A two-helix minibinder against a polyketide cyclase/dehydrase

The starting design is a 70-residue minibinder, two helices joined by a loop, that lies against a helical stretch of a polyketide cyclase/dehydrase and reaches toward the neighbouring strands. All structures and binding outcomes here come from computation rather than experiment.

Target sequence: MASAEHEVFIRRDAMAVYLYLMDATNLPHWREAVRSVKLVQGSAGTKGAMYRKMVAGRSGLSIPAELEITQARPGAEIQFRVTSGPSNRSGGYYLSTENDGTRLRYALEARPEGSFSFLDRFGVLNRIAQRRVRAEVSQLDRLKDVLELQTVS

Starting binder sequence: MSAPEIRIEIILLILSIIRIIRALIQVLQLGPEGLEESEEFTREDIRMLLDALRRTIRDLREAIEELRRQ

Predicted complex (target, then binder):
């Protein structure tokens, strides 16, 4: 099982950060591989809400993935789980107020399909998965830039 | 190593080869869902998977030779 987390400090209040994350249609602004996101069931950013995102695929194709919000506490956290698509991911955003801004942690887990870790000779499949989740959570630096640019002109 | 143990090892090596091949196909066809990033990540992943495949095939060949000596 692969897991990673990344943490940034954002000079915006926690509710402002939360509301930006709550609107999953903002994902393409800071996530390189995400082309679009659409709410398909439930209320935006609430527990049980279902989204369909289109991720950039090889040869210009878009790959659909669906995810469900599994926890949403305003100003504090949002958790989610991938329910459909080629990957099996779950994760969350965790916010706390610190001085003049927000400490934001993004944590992600990816379970290899099949769960046959004894077949992963030399740890290659796990190493690939681990590198990918680290790369994904590191994009939180771009979110920081996006949110802080809105404050600085 | 006993013949039954070698036969089990051979089965596990074959299953590992199949899993590596499935991962290669996934990387080559799906692209960024599992990669998220640039062509550099794609090439690195392919290189690591091909190296693991080559080493696993070598181990399988050696196990078959050991079984034939039993």

The first helix runs from target Phe118 and Leu119 past Leu125 to Arg58 and Pro86. The second returns along target Ile128 and Val124, with acidic side chains facing target Arg131, Arg132 and Arg121. Each change is made to the parent sequence, meaning the best design so far, and residues belong to the binder unless marked as the target's.

The first design makes Val27→Thr, late in the first helix, where valine only grazes target Arg58 and Arg132. Of the two sequences, the variant is predicted to be the far better binder, and it becomes the parent. Threonine keeps valine's shape but adds a hydroxyl, and its new hydrogen bond to target Arg132 probably explains the gain.

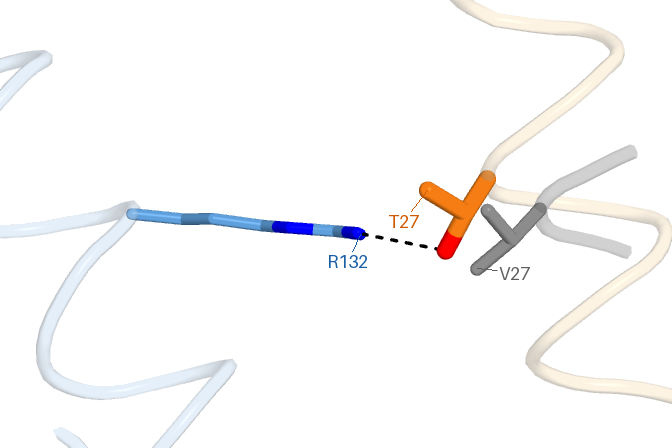
Val27→Thr beside target Arg132, with the old side chain gray, the new one orange and target residues blue. Only one of the repeated predictions is pictured each time, with dashes for its possible hydrogen bonds; some don't hold up in repeat predictions, and the text doesn't count them.

Asp45→Lys changes a second-helix residue that rests on target Ile128 and forms salt bridges with target Arg131 and Arg132. Our model suggests that this severely hinders recognition. No reliable pose emerges, plausibly because a positive charge now faces the arginines.

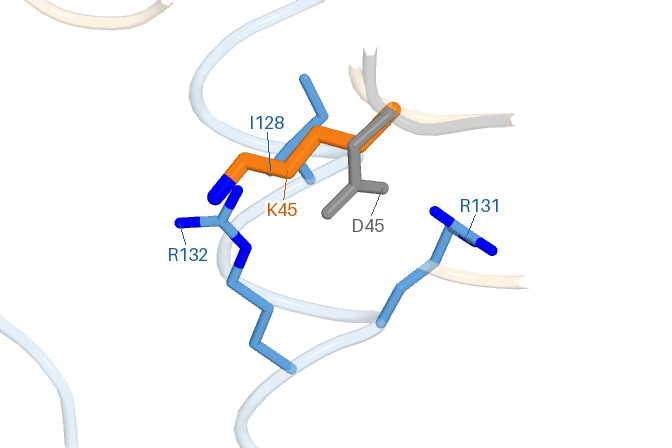
Asp45→Lys laid onto the parent's pose, with target Ile128, Arg131 and Arg132.

Ala23→Asp replaces a first-helix alanine that just reaches target Leu125. This variant is expected to gain affinity and is carried forward. Aspartate packs against that leucine, and its charge may suit the arginine-rich surroundings, though it makes no salt bridge here.

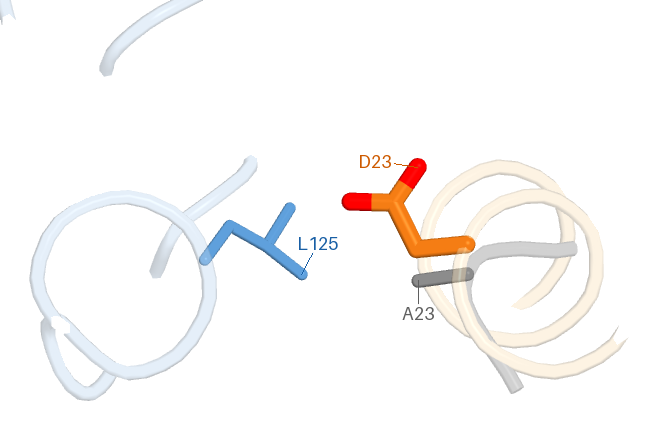
Ala23→Asp beside target Leu125.

Leu30→Glu/Gly31→Ala alters the junction of first helix and loop, where leucine sits on target Ile63 and Pro86 and glycine brushes target Arg58. The parent sequence is predicted to bind far better. Glu30 keeps only the isoleucine contact, while Ala31 gains packing and a backbone hydrogen bond with target Ala56. Charge on a nonpolar patch or a less flexible turn could be responsible.

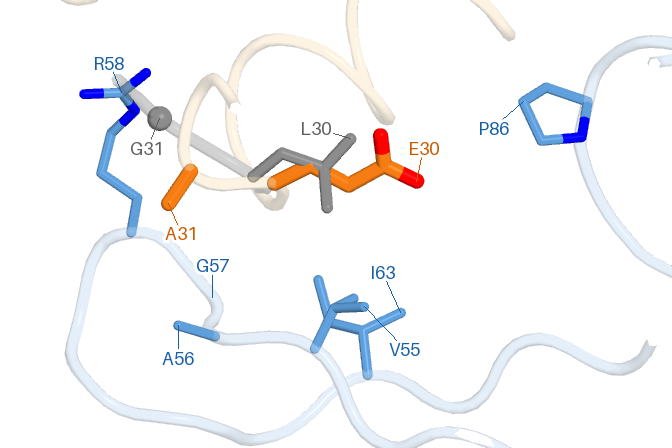
Leu30→Glu/Gly31→Ala with target Ala56, Arg58, Ile63 and Pro86.

Glu9→Trp, early in the first helix, replaces a salt-bridge partner of target Arg121. The model suggests that recognition is essentially unaffected, so the parent stays. Tryptophan lies against the same arginine, and that packing may offset the lost charge pair.

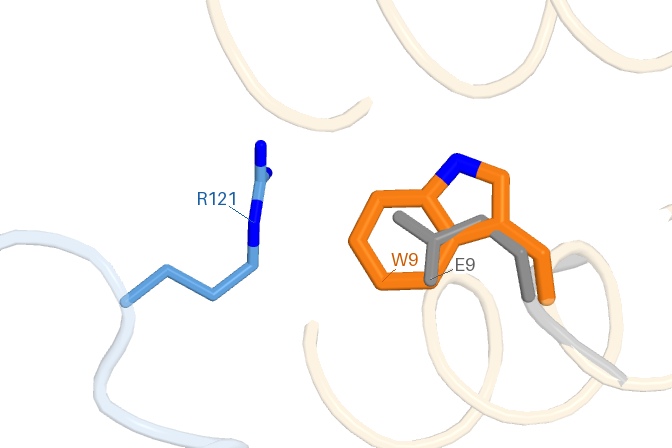
Glu9→Trp beside target Arg121.

Glu36→Gln changes a loop residue that pairs with target Arg31, hydrogen-bonds to the backbone of target Glu32 and Ala33, and touches target Gln139, while lying near the like charge of target Glu136. The variant is expected to lose affinity. Glutamine retains only packing on target Ala33, suggesting that the carboxylate's bonds outweigh the nearby repulsion.

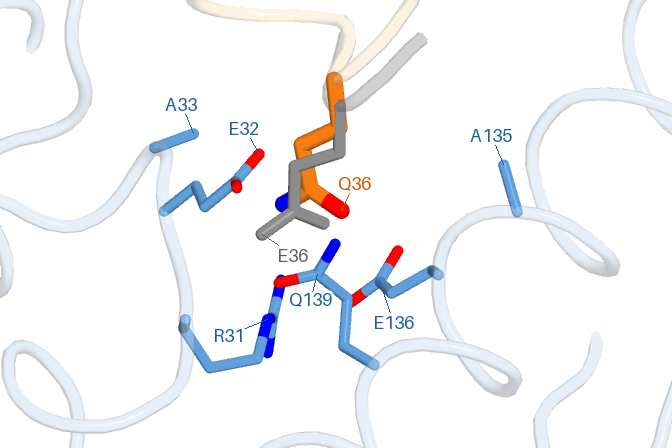
Glu36→Gln with target Arg31, Glu32, Ala33, Glu136 and Gln139.

Gly34→Met adds a side chain where the loop skims target Ala33, Val55 and Ala56. Between parent and variant, the prediction strongly favors the parent. Methionine packs against target Val55, but Glu36 loses its hydrogen bonds to the target backbone, so the bulk probably displaces the loop.

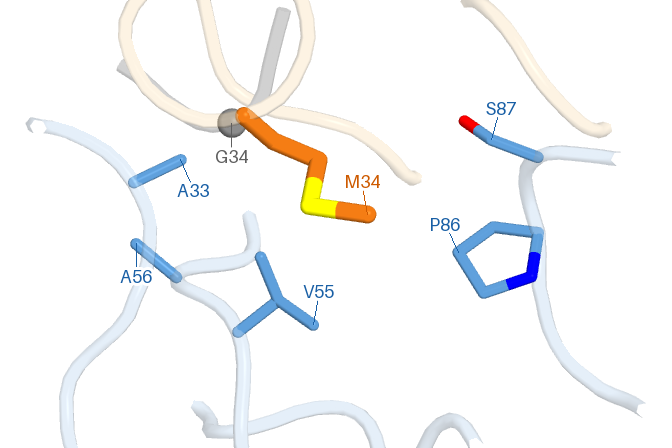
Gly34→Met with target Ala33, Val55 and Ala56.

Leu28→Glu alters a first-helix residue whose backbone hydrogen-bonds to target Arg58. Our model suggests a large loss of recognition, and it cannot place the variant with confidence. A backbone contact does not explain this, though leucine may help hold the end of the helix in shape.

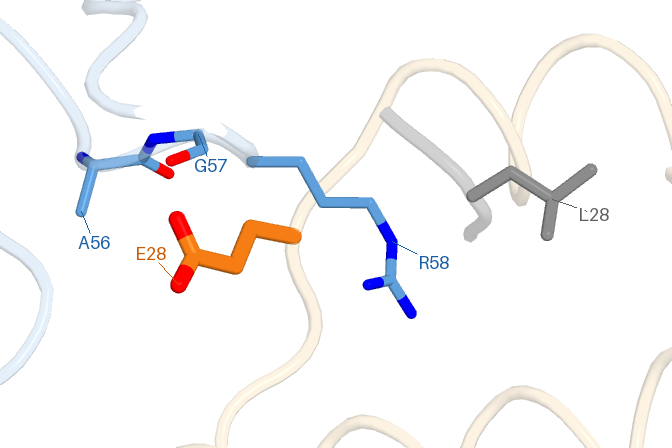
Leu28→Glu laid onto the parent's pose, with target Ala56, Gly57 and Arg58.

Leu13→Val shortens a first-helix side chain lying against target Arg121. Predicted affinity falls sharply. Valine hardly reaches the arginine, and the distant Glu36 loses its salt bridge to target Arg31, hinting that leucine helps seat the whole binder.

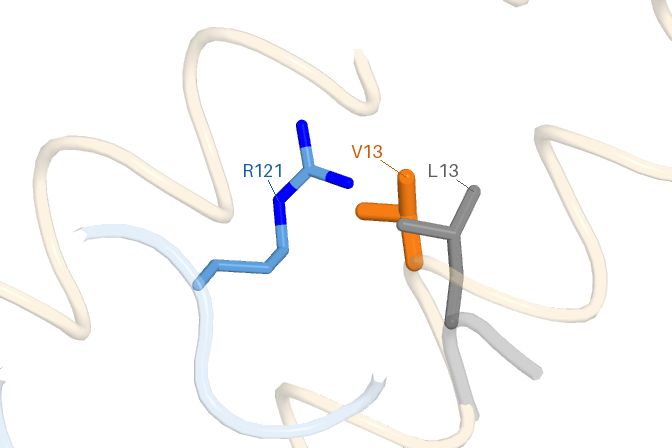
Leu13→Val beside target Arg121.

Gln26→Ser/Leu30→Gln changes two first-helix residues: glutamine hydrogen-bonds to the backbone of target Pro86, and leucine covers that proline and target Ile63. The parent sequence is by far the better predicted binder. Ser26 makes no lasting contact, and Gln30 keeps only the proline. Either loss could matter, as neither change is tested alone.

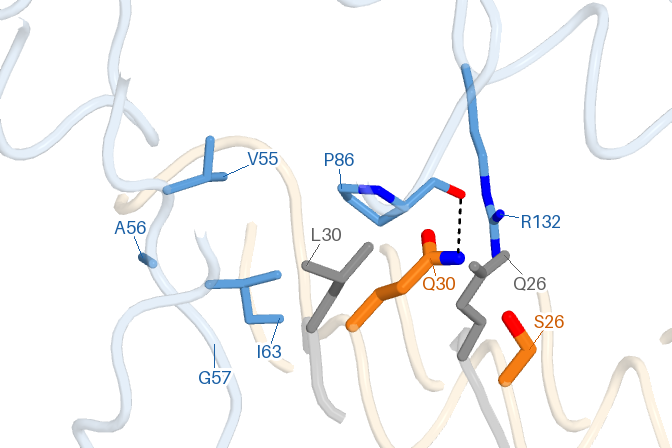
Gln26→Ser/Leu30→Gln with target Ile63, Pro86 and nearby residues.

Arg19→Thr trims a residue midway along the first helix that leans on target Leu125. The model suggests no real effect on recognition, and the change is not kept. Threonine still reaches the leucine, which may be all this position needs. Meanwhile, Asp23 replaces Glu37 in a salt bridge with target Arg132.

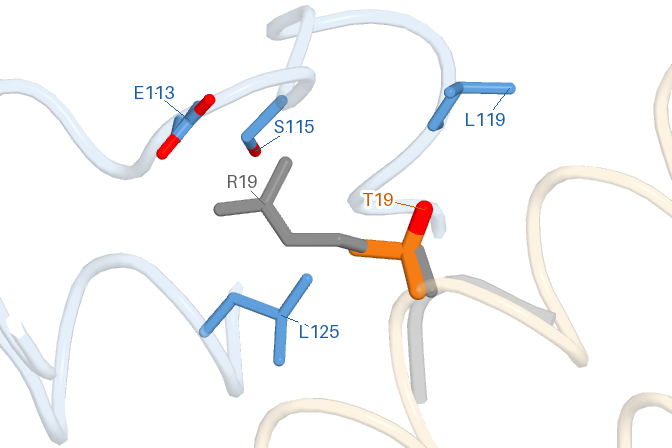
Arg19→Thr with target Glu113, Ser115, Leu119 and Leu125.

Gln29→Arg/Phe41→Ala changes both helices. Gln29 shares a backbone hydrogen bond with target Arg58, and Phe41 rests on target Arg131. The variant is expected to gain affinity and becomes the parent. Arg29 keeps the bond and adds packing on target Ile63, while Ala41 nearly lets go of target Arg131. Leu30 also gains a backbone bond to target Arg58, and Arg22 a salt bridge to target Glu113. A closer fit along the strand may be the reason, but neither change can take sole credit.

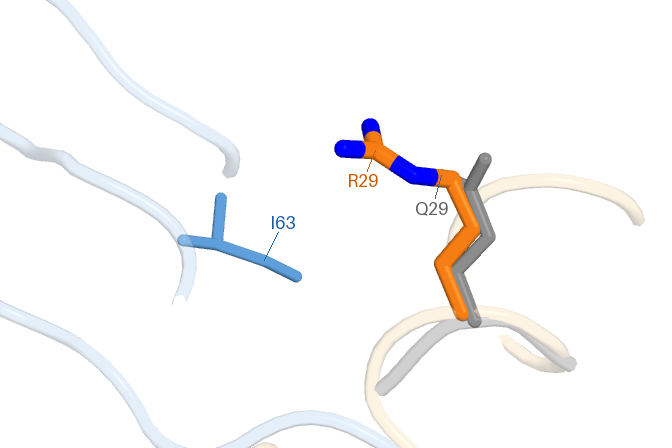
Gln29→Arg beside target Ile63.

Arg22→Pro replaces that first-helix partner of target Glu113. Neither sequence is predicted to bind better, so the parent stays. Proline has no steady target contact, and nearby packing rearranges. The salt bridge seems dispensable, although the contacts do not explain why a helix-breaking residue is tolerated.

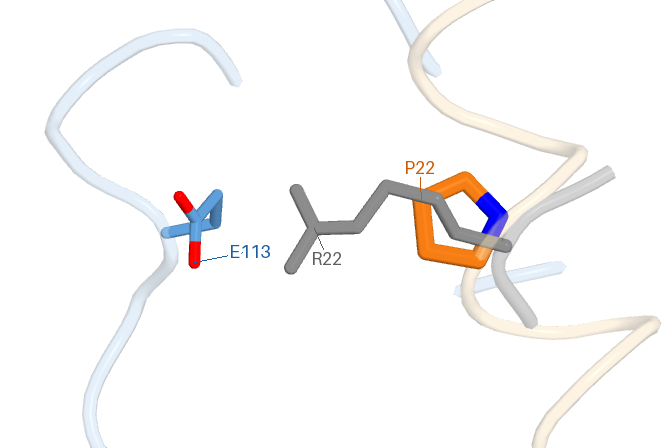
Arg22→Pro beside target Glu113.

Pro32→Ile/Asp45→Ser changes a loop proline that grazes target Arg58 and the aspartate paired with target Arg131 and Arg132. Our model suggests that this greatly hinders recognition. Ile32 gains a backbone hydrogen bond to target Arg58. Ser45 still touches target Ile128 and hydrogen-bonds to target Arg131, but the salt bridges are gone. Their loss is the likelier cause, though the loop change may contribute.

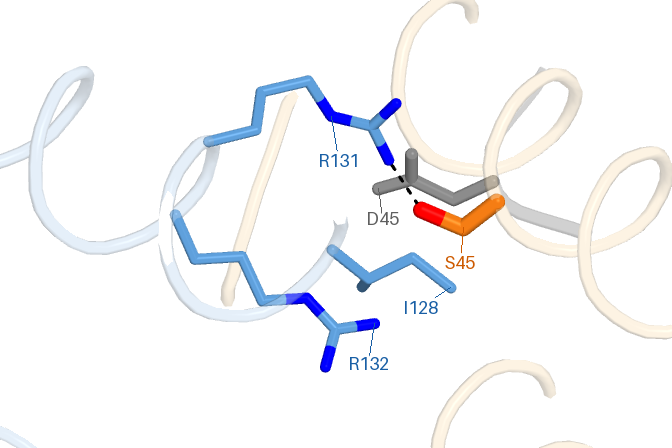
Asp45→Ser with target Ile128, Arg131 and Arg132.

Leu13→Phe/Asp45→Thr replaces the leucine on target Arg121 along with the same arginine-paired aspartate. The variant is expected to lose much of its affinity. There is no trustworthy pose to inspect. The result fits a need for negative charge at position 45, but the bulkier phenylalanine could also interfere.

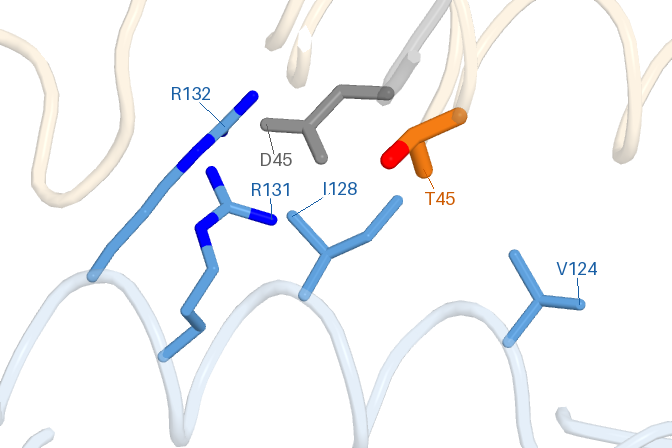
Asp45→Thr laid onto the parent's pose, with target Val124, Ile128, Arg131 and Arg132.

Glu36→Pro returns to the loop glutamate that engages target Arg31 and the adjoining backbone. Of the two, the parent is modelled as much the better binder. Proline touches target Glu32 and Gln139 but makes none of the polar bonds, and its rigid ring may also reshape the loop.

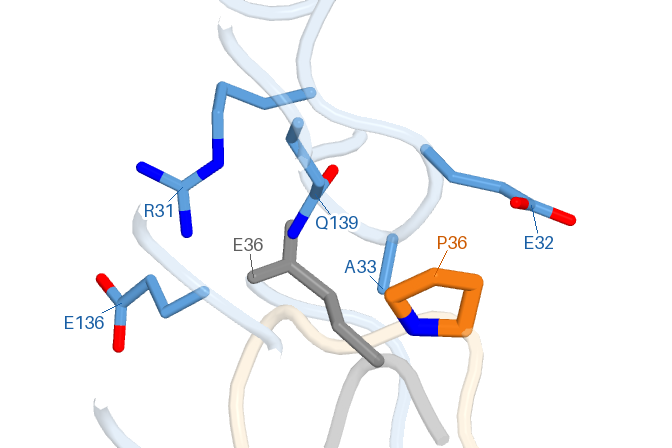
Glu36→Pro with target Arg31, Glu32, Ala33, Glu136 and Gln139.

Leu12→Phe/Asp23→Ala changes first-helix residues resting on target Phe118 and Leu125, respectively. The model suggests that recognition stays about the same, and the parent is retained. Phe12 spans target Phe118 and Leu119, while Ala23 again scarcely reaches target Leu125. Since aspartate was favored earlier, a gain at position 12 may be cancelling a loss at 23.

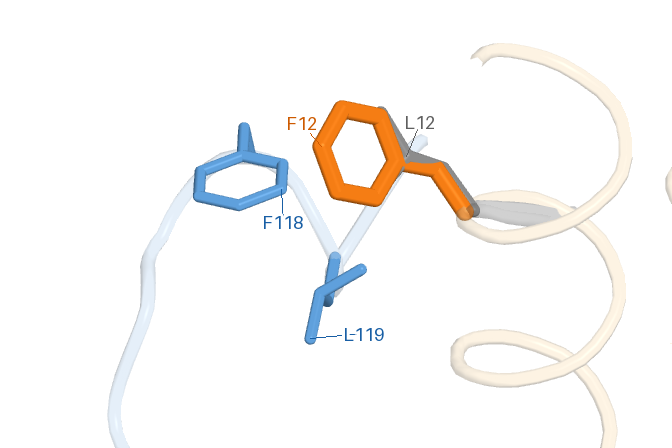
Leu12→Phe with target Phe118 and Leu119.

The best design overall carries Ala23→Asp/Val27→Thr/Gln29→Arg/Phe41→Ala. It is predicted to bind far better than the start, with a confidently modelled interface.

Final binder sequence: MSAPEIRIEIILLILSIIRIIRDLIQTLRLGPEGLEESEEATREDIRMLLDALRRTIRDLREAIEELRRQ

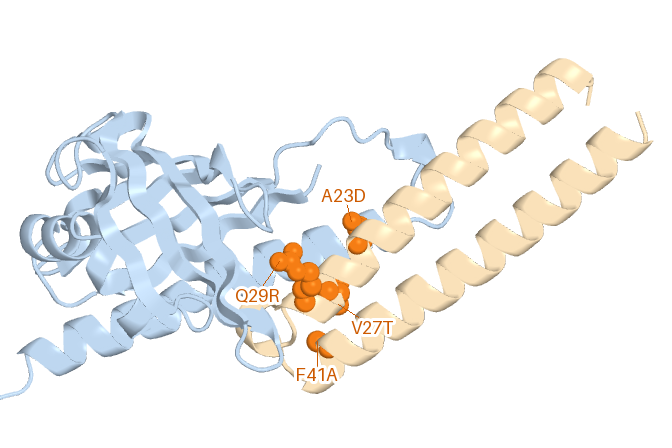
The final complex, with the target pale blue, the binder pale orange and side chains that differ from the start as orange spheres.

Against this target, the predictions favor meeting its arginines with acidic or hydrogen-bonding side chains: Asp45 for target Arg131 and Arg132, Glu36 for target Arg31, and Thr27 for target Arg132. They also favor aspartate over alanine at 23, the reach of Leu13 toward target Arg121, leucine at 28 and glycine at 34. Evidence from paired changes supports keeping Gln26, Leu30 and Gly31 near the target's strands and Pro86, and combining Arg29 with Ala41.

Positions 9, 19 and 22 tolerate the replacements tried. The predictions argue against removing the negative charge at 36 or 45, shortening Leu13, putting polar side chains at 28 or probably 30, and crowding the loop at 34.